Researcher: The binder covers a largely helical face, edged by loops, on a PqqD family protein from Bacteroidota, possibly one domain of it.

The target sequence is MRELLMRILRKKQNLVARRVGDEYILVPVVNKVAEMDKVYTLNEVGAFIWDQIDGKKTVDEIIQAVTHQYEVKRIIAQDDVINFIKKTENIILN

The starting antibody Fv is VH: QVQLQQPGAELVKPGASVKLSCKASGYTSRYPQDHWVKQRPGRGLEWIGRIQTSSGRTKYNEKFKSKATLTVDKPSSTAYMQLSSLTSEDSAVYYCARIDFDFLFALGYWGQGTTLTVSS VL: QAVVTQESALTTSPGETVTLTCRSSTGLDTDDSYVNWVQEKPDHLFTGLIGGTSRRVPGVPARFSGSLIGDKAALTITGAQTEDEAIYFCALWYENIWVFGGGTKLTVL

This is the structural model for those sequences.
Amino acid sequence: MRELLMRILRKKQNLVARRVGDEYILVPVVNKVAEMDKVYTLNEVGAFIWDQIDGKKTVDEIIQAVTHQYEVKRIIAQDDVINFIKKTENIILN
Amino acid sequence: QVQLQQPGAELVKPGASVKLSCKASGYTSRYPQDHWVKQRPGRGLEWIGRIQTSSGRTKYNEKFKSKATLTVDKPSSTAYMQLSSLTSEDSAVYYCARIDFDFLFALGYWGQGTTLTVSS
Amino acid sequence: QAVVTQESALTTSPGETVTLTCRSSTGLDTDDSYVNWVQEKPDHLFTGLIGGTSRRVPGVPARFSGSLIGDKAALTITGAQTEDEAIYFCALWYENIWVFGGGTKLTVL
């Protein structure tokens, strides 16, 4: 846990982000072709977490950002961030 | 760079209400939060509350919950704080300040403050 | 509500290293609390210096650094300059509210 909290994450390249209605969608692109069968649909909190992955913040600092934005206890924010990282592991770099 | 513009002064009578403005210009993050702070000589700084621009969601210091109302007008990028039932205790300089998550929740940018004078 | 305490005044000289401290009645070594440092210069000119306890706001001179030392937050100015004469506030984010310290007047002679 402590080692994960100190990690700084980056986004893989070759992703296109698009807002469709109330949803935020990430689509991998391979050879200029969108892989529509590998779409990531993010709710509001997921979109916020994704926007905090900037190659500068540690995971701990991303959790802190969620507590500031949504006024939730750290344990709730931590569970949300860790679950997000697990679900998006294929588009995030360590 | 974000700039926060506030009127320099407001003069109002006891018992009235006033609506103080804070207009943002320049680059902003996707999740701006405008915070309001009261300053009186010898009393330091008191946090009044904040408003999240995108959602309109507010949080108040309990001390100010019956005094202040925060709103935002998204099209004009202007946040407002209304102060009600004004007394001489409300005479102060009021600042808006903006959190930017790029600096890890720093209150990085401040308006120049509005000097509110409550007097007859 | 947390009570945040700072030195009322400190004096230093140009080129010296000075450390301002910030203490909270709730403690500062918890995962739930974060400290900002803000500078007030004459005519109500406020500038954020440090967020997240140790992260410098872009554009702030490198001589300013923030840290957490035991139960205190610290703002260190390495090689103080005459223009650093100001009032410095720490602000604590705890339980979803901001609480400010009383401010430290730094004199640079």

Modeller: All structures and binding outcomes here are computer predictions rather than measurements. HC and LC mark the antibody's heavy and light chains, numbered sequentially; residues without either label are the target's. HC CDR-H3 lies over F48, A65 and H68, with acidic D51, E61 and E71 around the rim. Each round is compared with the template, the best design so far.

Researcher: What does HC F101→M do in CDR-H3?

Modeller: Predicted binding is essentially unchanged, so the template stays. Methionine keeps the ring's packing against F48, A65 and H68 and the backbone hydrogen bond to K57. This patch apparently accepts a greasy side chain without an aromatic ring. HC D102 also loses its like-charge proximity to D54, to no evident benefit.

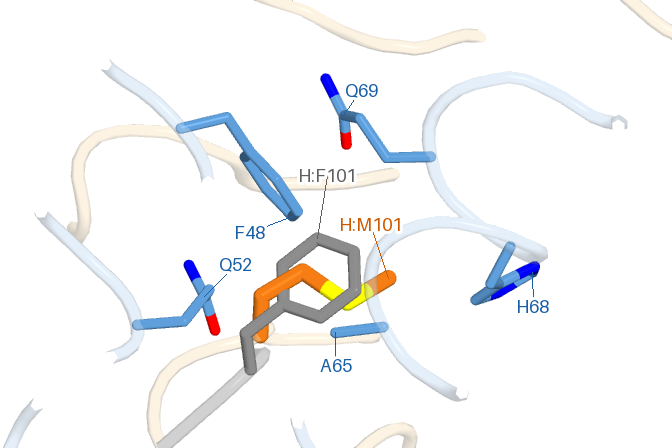
HC F101→M near F48, A65 and H68, with the old side chain gray, the new one orange and target residues blue. Throughout, dashed lines are the polar contacts of just the one model drawn; the text counts only contacts that most of the models share.

Researcher: And HC F105→P, further along that loop?

Modeller: The modelled interface improves, and this becomes the template. Proline touches Q64, A65 and H68 just as phenylalanine does. HC D102 again leaves D54, but that brings no gain in the previous round. Perhaps proline's restricted backbone steadies the loop.

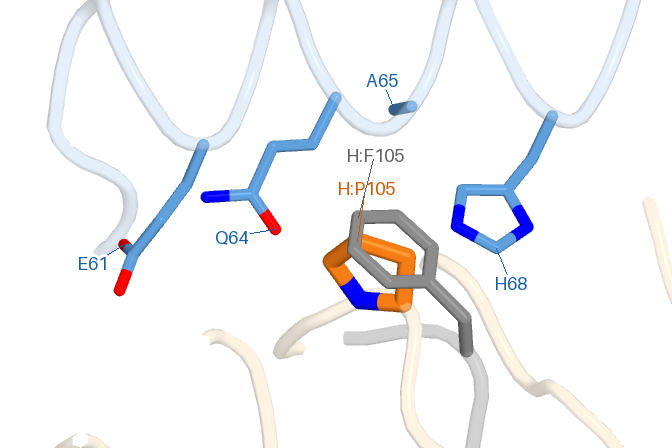
HC F105→P beside Q64, A65 and H68.

Researcher: What about HC Y31→A in CDR-H1, with HC F103→Y and HC P105→L?

Modeller: The combination is computed to be strongly unfavorable, with no reliable pose, and is dropped. In the template, HC Y31 packs against F48 and D51 and hydrogen-bonds to D51, which alanine could hardly reproduce. But the helpful proline also goes, and HC F103, which grazes K57, changes too, so the blame cannot be assigned.

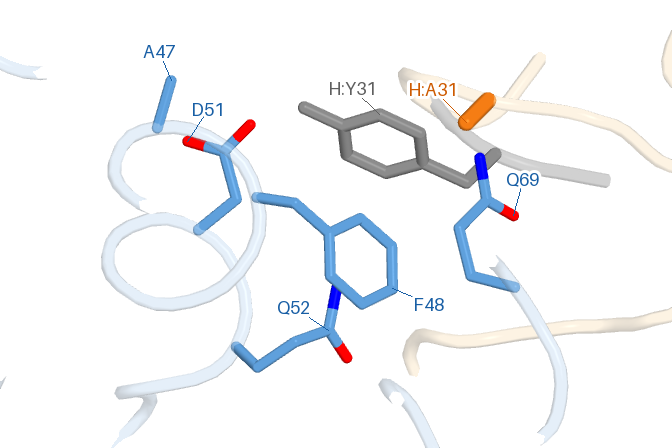
HC Y31→A near F48, D51 and Q69.

Researcher: How do HC F103→L, LC Y34→W and LC G52→K fare together?

Modeller: Predicted binding is greatly reduced, and the template stands. LC Y34 in CDR-L1 rests against Q64, which LC G52 in CDR-L2 just brushes. Larger residues could crowd that helix, though the uncertain pose and the accompanying HC mutation leave the cause open.

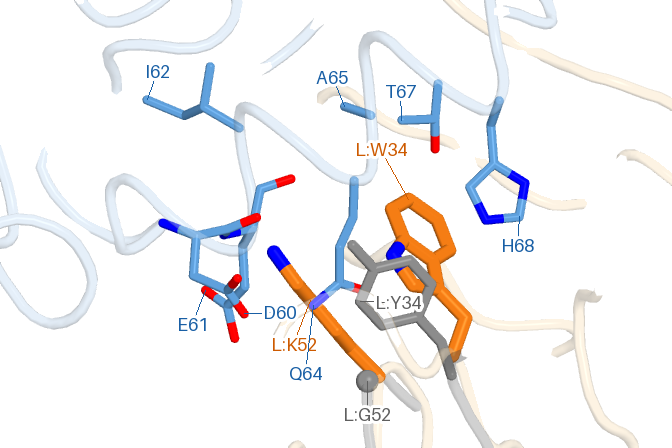
LC Y34→W and LC G52→K near D60, E61 and Q64, with the variant laid onto the template's pose.

Researcher: What happens with HC Q33→T in CDR-H1?

Modeller: It is predicted to impair binding severely and is discarded. Glutamine hydrogen-bonds to Q69, whereas the threonine variant has no dependable placement. Threonine is polar too, but shorter and branched near the backbone, so it may not reach the helix.

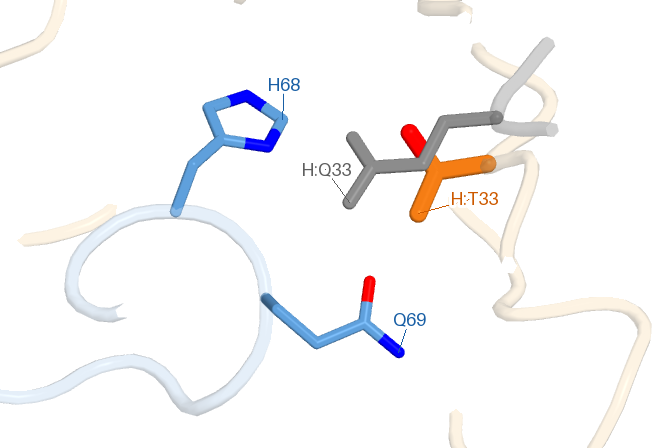
HC Q33→T beside H68 and Q69.

Researcher: Suppose we take HC F101→L?

Modeller: Predicted binding is improved, giving a new template. Leucine retains the contacts with F48, A65, H68 and K57, while adding packing against Q69 and a backbone hydrogen bond to Q52. Its compact branched shape may seat the loop better than phenylalanine or methionine. LC D31 gains a backbone hydrogen bond to R74. HC Q33 loses its bond to Q69, so that particular bond seems dispensable.

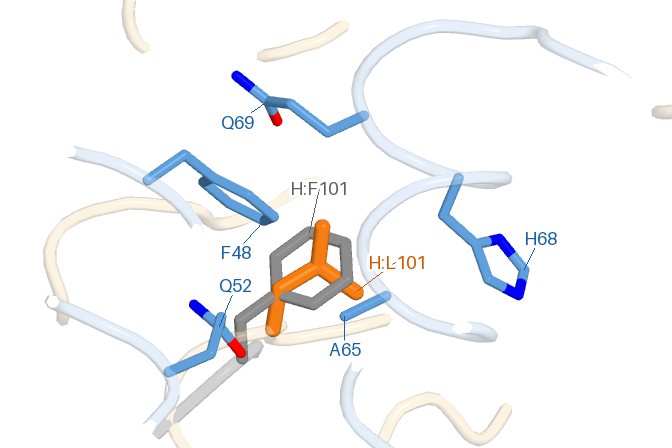
HC F101→L among F48, Q52, A65, H68 and Q69.

Researcher: What does LC G52→K do alone?

Modeller: The modelled interface deteriorates sharply, so glycine stays. It sits just within reach of Q64, and lysine yields no trustworthy pose despite the acidic D60 and E61 nearby. There may be no room for a long side chain. This mutation could account for the earlier combined result, without clearing its companions.

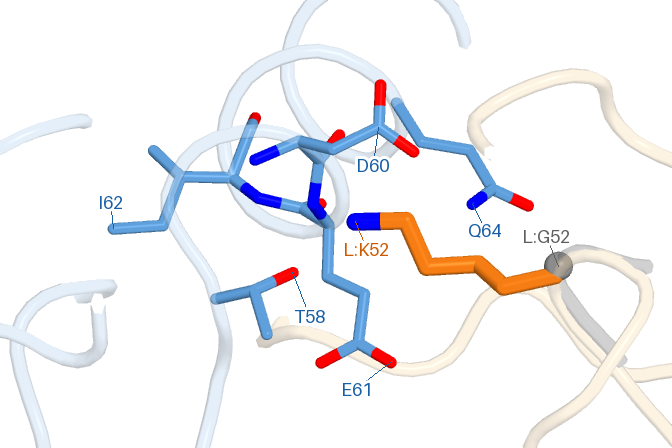
LC G52→K near D60, E61 and Q64, with the variant laid onto the template's pose.

Researcher: And HC L101→G?

Modeller: It is predicted to be highly deleterious, and leucine is retained. No convincing complex emerges. Glycine removes the side chain that fills the space between F48, A65, H68 and Q69, and probably loosens the backbone that bonds to Q52 and K57.

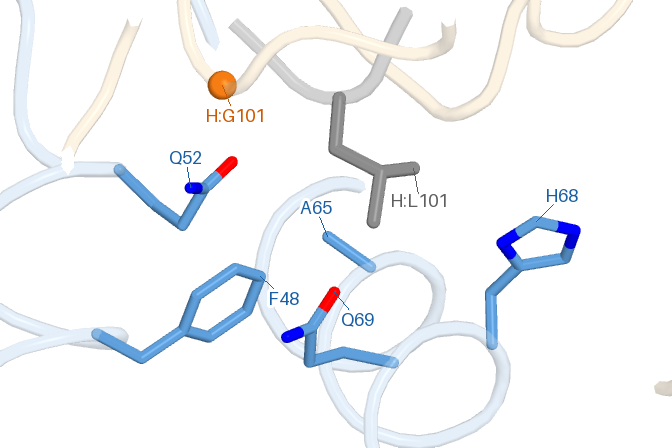
HC L101→G near F48, A65, H68 and Q69.

Researcher: How does LC W93→Y in CDR-L3 turn out?

Modeller: This is computed to be favorable and joins the template. Both rings pack against H68, but tryptophan hydrogen-bonds to the T67 side chain and tyrosine to its backbone. The slimmer ring and its hydroxyl may suit this edge of the helix better. The gain comes despite LC D31 losing its bond to R74.

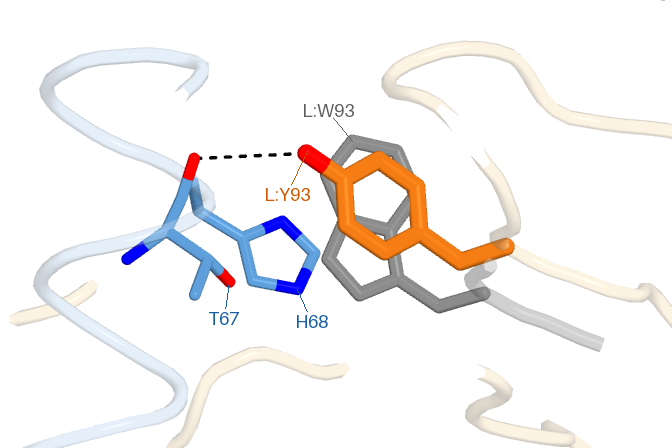
LC W93→Y beside T67 and H68.

Researcher: What about HC D102→N in CDR-H3?

Modeller: Predicted binding is reduced, so aspartate stays. Either residue makes a backbone hydrogen bond to K57, but other contacts disappear: the bond from HC L101 to K57, and the packing of HC R30 on D51 and HC P105 on Q64. Removing the charge may subtly reposition the loop.

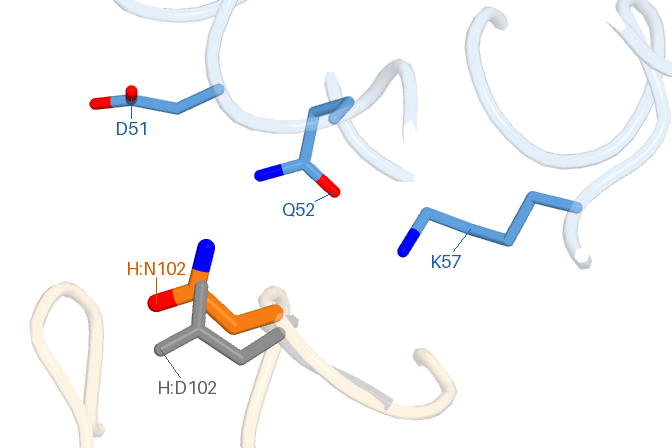
HC D102→N near D51, Q52 and K57.

Researcher: And LC T30→L in CDR-L1?

Modeller: It is predicted to impair binding greatly and is set aside. Neither residue touches the target consistently, yet the pose shifts, costing HC K59 its packing on E71 and LC Y93 its bond to the T67 backbone. The effect looks indirect, perhaps through loop shape.

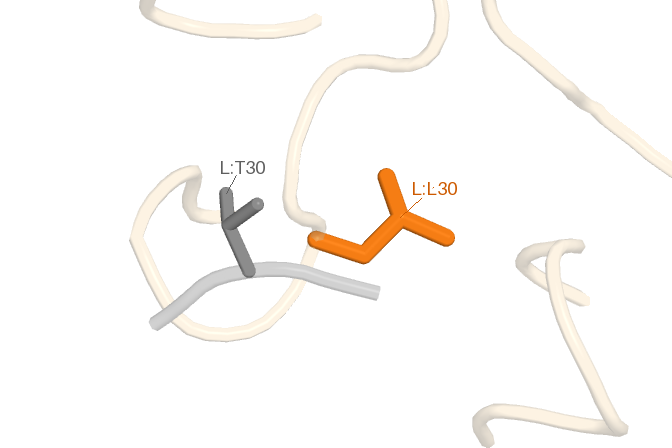
LC T30→L, with the old binder laid onto the new pose and no target residue close enough to draw.

Researcher: What comes of HC R30→K in CDR-H1?

Modeller: The mutation is predicted to be about neutral, and the template keeps arginine. Lysine preserves the salt bridge with D51 but gives up arginine's packing and its hydrogen bond to that residue's backbone. That suggests the positive charge matters more than those extras.

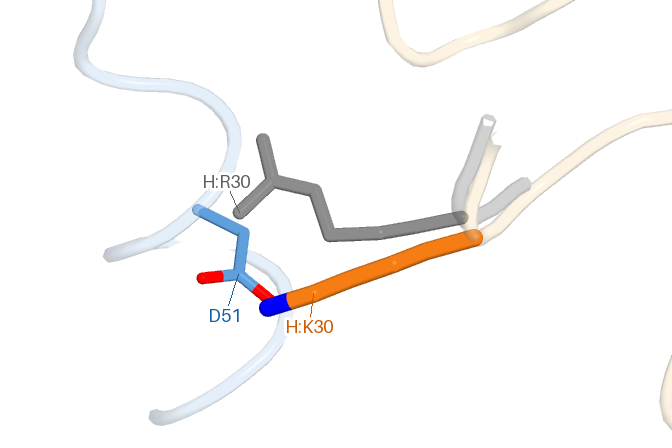
HC R30→K beside D51.

Researcher: How about LC Y34→G?

Modeller: Predicted binding is drastically reduced, so tyrosine remains. In the template it packs against Q64 and hydrogen-bonds to R74; with glycine, the pose becomes uncertain. A ring with a polar tip serves both roles, and glycine offers neither.

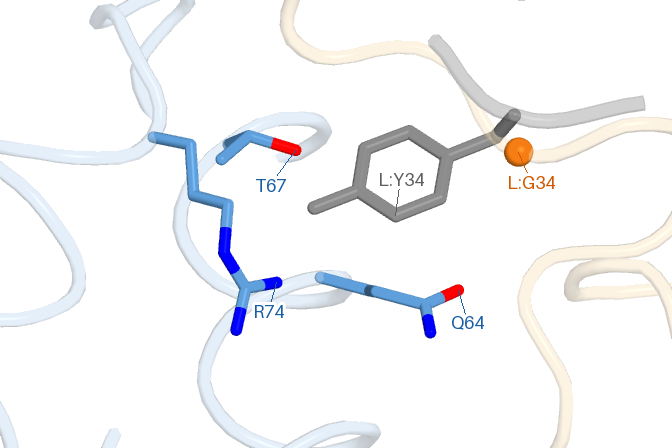
LC Y34→G near Q64, T67 and R74, with the variant laid onto the template's pose.

Researcher: What if HC Q52→I in CDR-H2 comes with LC T30→L and LC D31→T?

Modeller: The modelled interface deteriorates badly, with no reliable pose, and none is kept. HC Q52 packs against Q69 and hydrogen-bonds to its backbone, a bond isoleucine's side chain cannot make. LC D31 has a salt bridge with R2 that threonine cannot form. However, LC T30→L is already strongly unfavorable alone in the predictions, so this says little about the other mutations.

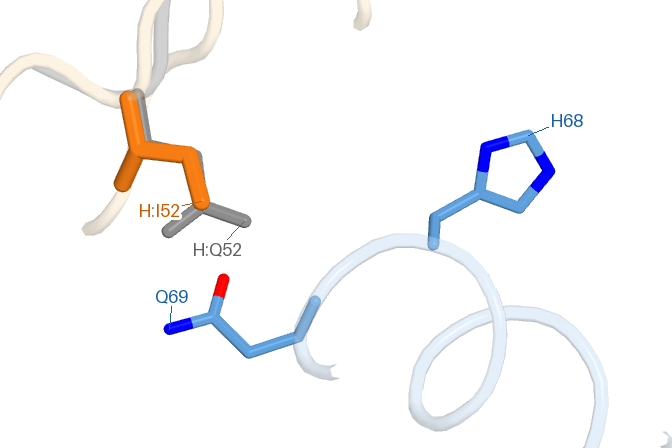
HC Q52→I near H68 and Q69, with the variant laid onto the template's pose.

Researcher: What does HC D102→E do?

Modeller: It is computed to be unfavorable, leaving the template as it is. Glutamate keeps both the charge and the backbone bond to K57, so the contacts don't explain the result. Taken with asparagine, it suggests that aspartate's short length and charge both matter.

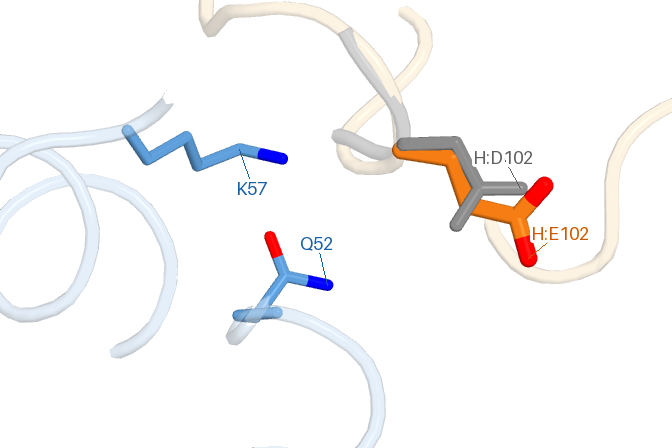
HC D102→E near Q52 and K57.

Researcher: And HC L107→F in CDR-H3, together with LC D31→T and LC W98→Y in CDR-L3?

Modeller: The set is predicted to be beneficial, and all three enter the template. LC T31 trades the R2 salt bridge for a backbone hydrogen bond to R74. LC Y98 hydrogen-bonds to H68, where tryptophan only packs. HC position 107 has no consistent target contact either way. Elsewhere, HC Q33 gains packing against H68, HC R50 bonds to the H68 backbone, and LC Y34 bonds to D60. A better fit around H68 is plausible, but no single mutation can take the credit.

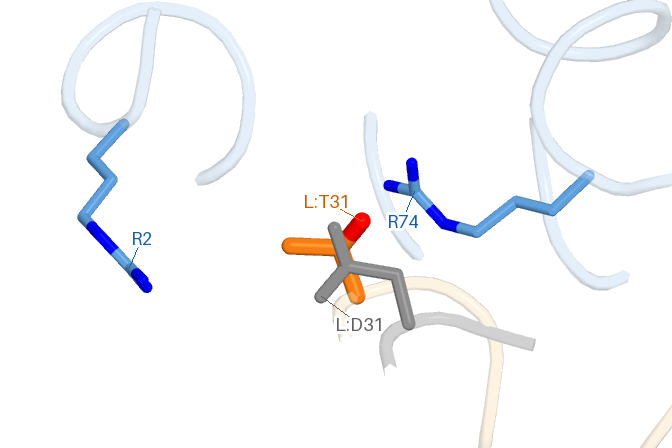
LC D31→T near R2 and R74.

Researcher: How does HC D102→N behave on this template?

Modeller: Here it is predicted to be strongly deleterious, so aspartate is kept. Aspartate now only skims D54 and K57; asparagine gains a backbone bond to K57, and HC P105 picks up H68. But HC L101 again loses its K57 bond and HC R30 its D51 packing, while LC Y34 stops packing against D60. A local gain seems to come at the neighbors' expense.

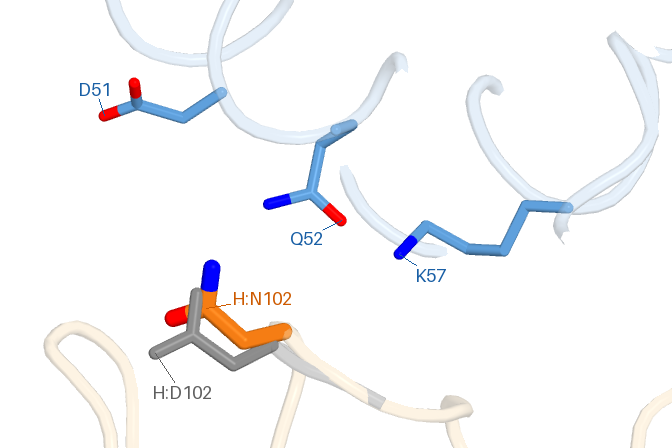
HC D102→N on the updated template, near D51, Q52 and K57.

Researcher: What about HC L101→R, LC Y34→N and LC Y98→W?

Modeller: Together they are computed to be very unfavorable, give no credible pose, and are dropped. Arginine brings charge to leucine's seat against F48 and A65. Asparagine lacks the ring with which LC Y34 spans D60, Q64 and R74, and tryptophan removes the hydroxyl available to H68. Any of these could contribute.

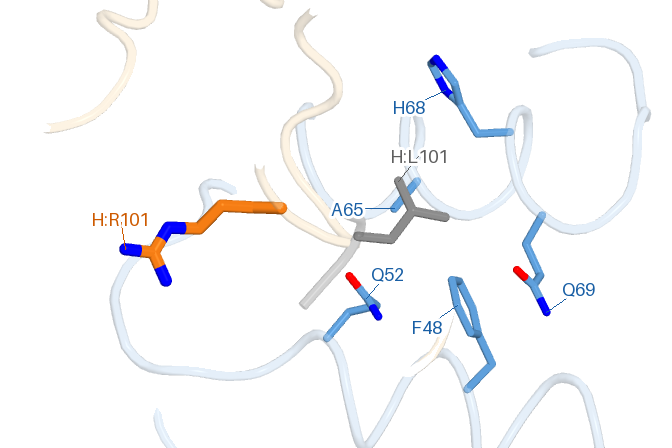
HC L101→R near F48, A65, H68 and Q69, with the variant laid onto the template's pose.

Researcher: Which design comes out best overall?

Modeller: The one carrying HC F101→L, HC F105→P, HC L107→F, LC D31→T, LC W93→Y and LC W98→Y. Its predicted binding is greatly improved over the start, and its modelled interface is confident.

Its sequence is VH: QVQLQQPGAELVKPGASVKLSCKASGYTSRYPQDHWVKQRPGRGLEWIGRIQTSSGRTKYNEKFKSKATLTVDKPSSTAYMQLSSLTSEDSAVYYCARIDLDFLPAFGYWGQGTTLTVSS VL: QAVVTQESALTTSPGETVTLTCRSSTGLDTTDSYVNWVQEKPDHLFTGLIGGTSRRVPGVPARFSGSLIGDKAALTITGAQTEDEAIYFCALYYENIYVFGGGTKLTVL

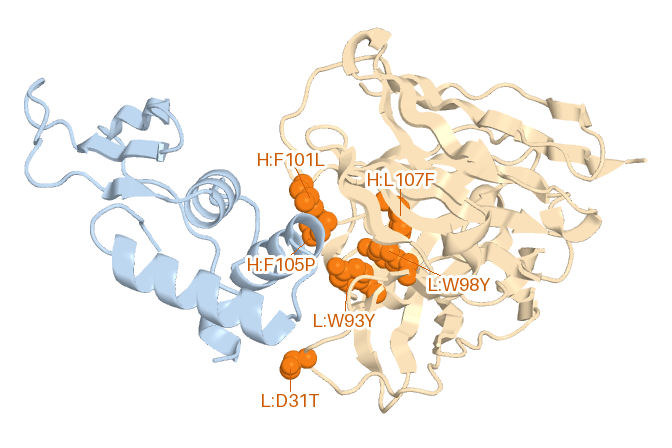
The whole final complex, with the target pale blue, the binder pale orange and side chains that differ from the start as orange spheres.

Researcher: So what does this target want from a binder?

Modeller: The predictions favor a compact hydrophobic side chain, leucine at HC 101, against F48, A65, H68 and Q69, with the loop's backbone bonding to Q52 and K57. That loop does best with aspartate at HC 102 and proline at HC 105.

Around this center, they favor residues that both pack and hydrogen-bond: HC Y31 at F48 and D51, LC Y34 across D60, Q64 and R74, LC Y93 at T67 and H68, and HC Q33 and HC Q52 along H68 and Q69. LC Y98 adds a bond to H68, though its separate value is untested. Positive residues meet the acidic rim: arginine or lysine at HC 30 for D51, HC R50 and HC R57 for E71, and LC R55 for E61.

The predictions argue against stripping HC 101 or LC 34 down to glycine, shortening HC Q33 to threonine, putting lysine at LC 52, or swapping HC D102 for even its closest relatives. They also disfavor leucine at LC 30, a position that can shift the pose without steadily touching the target.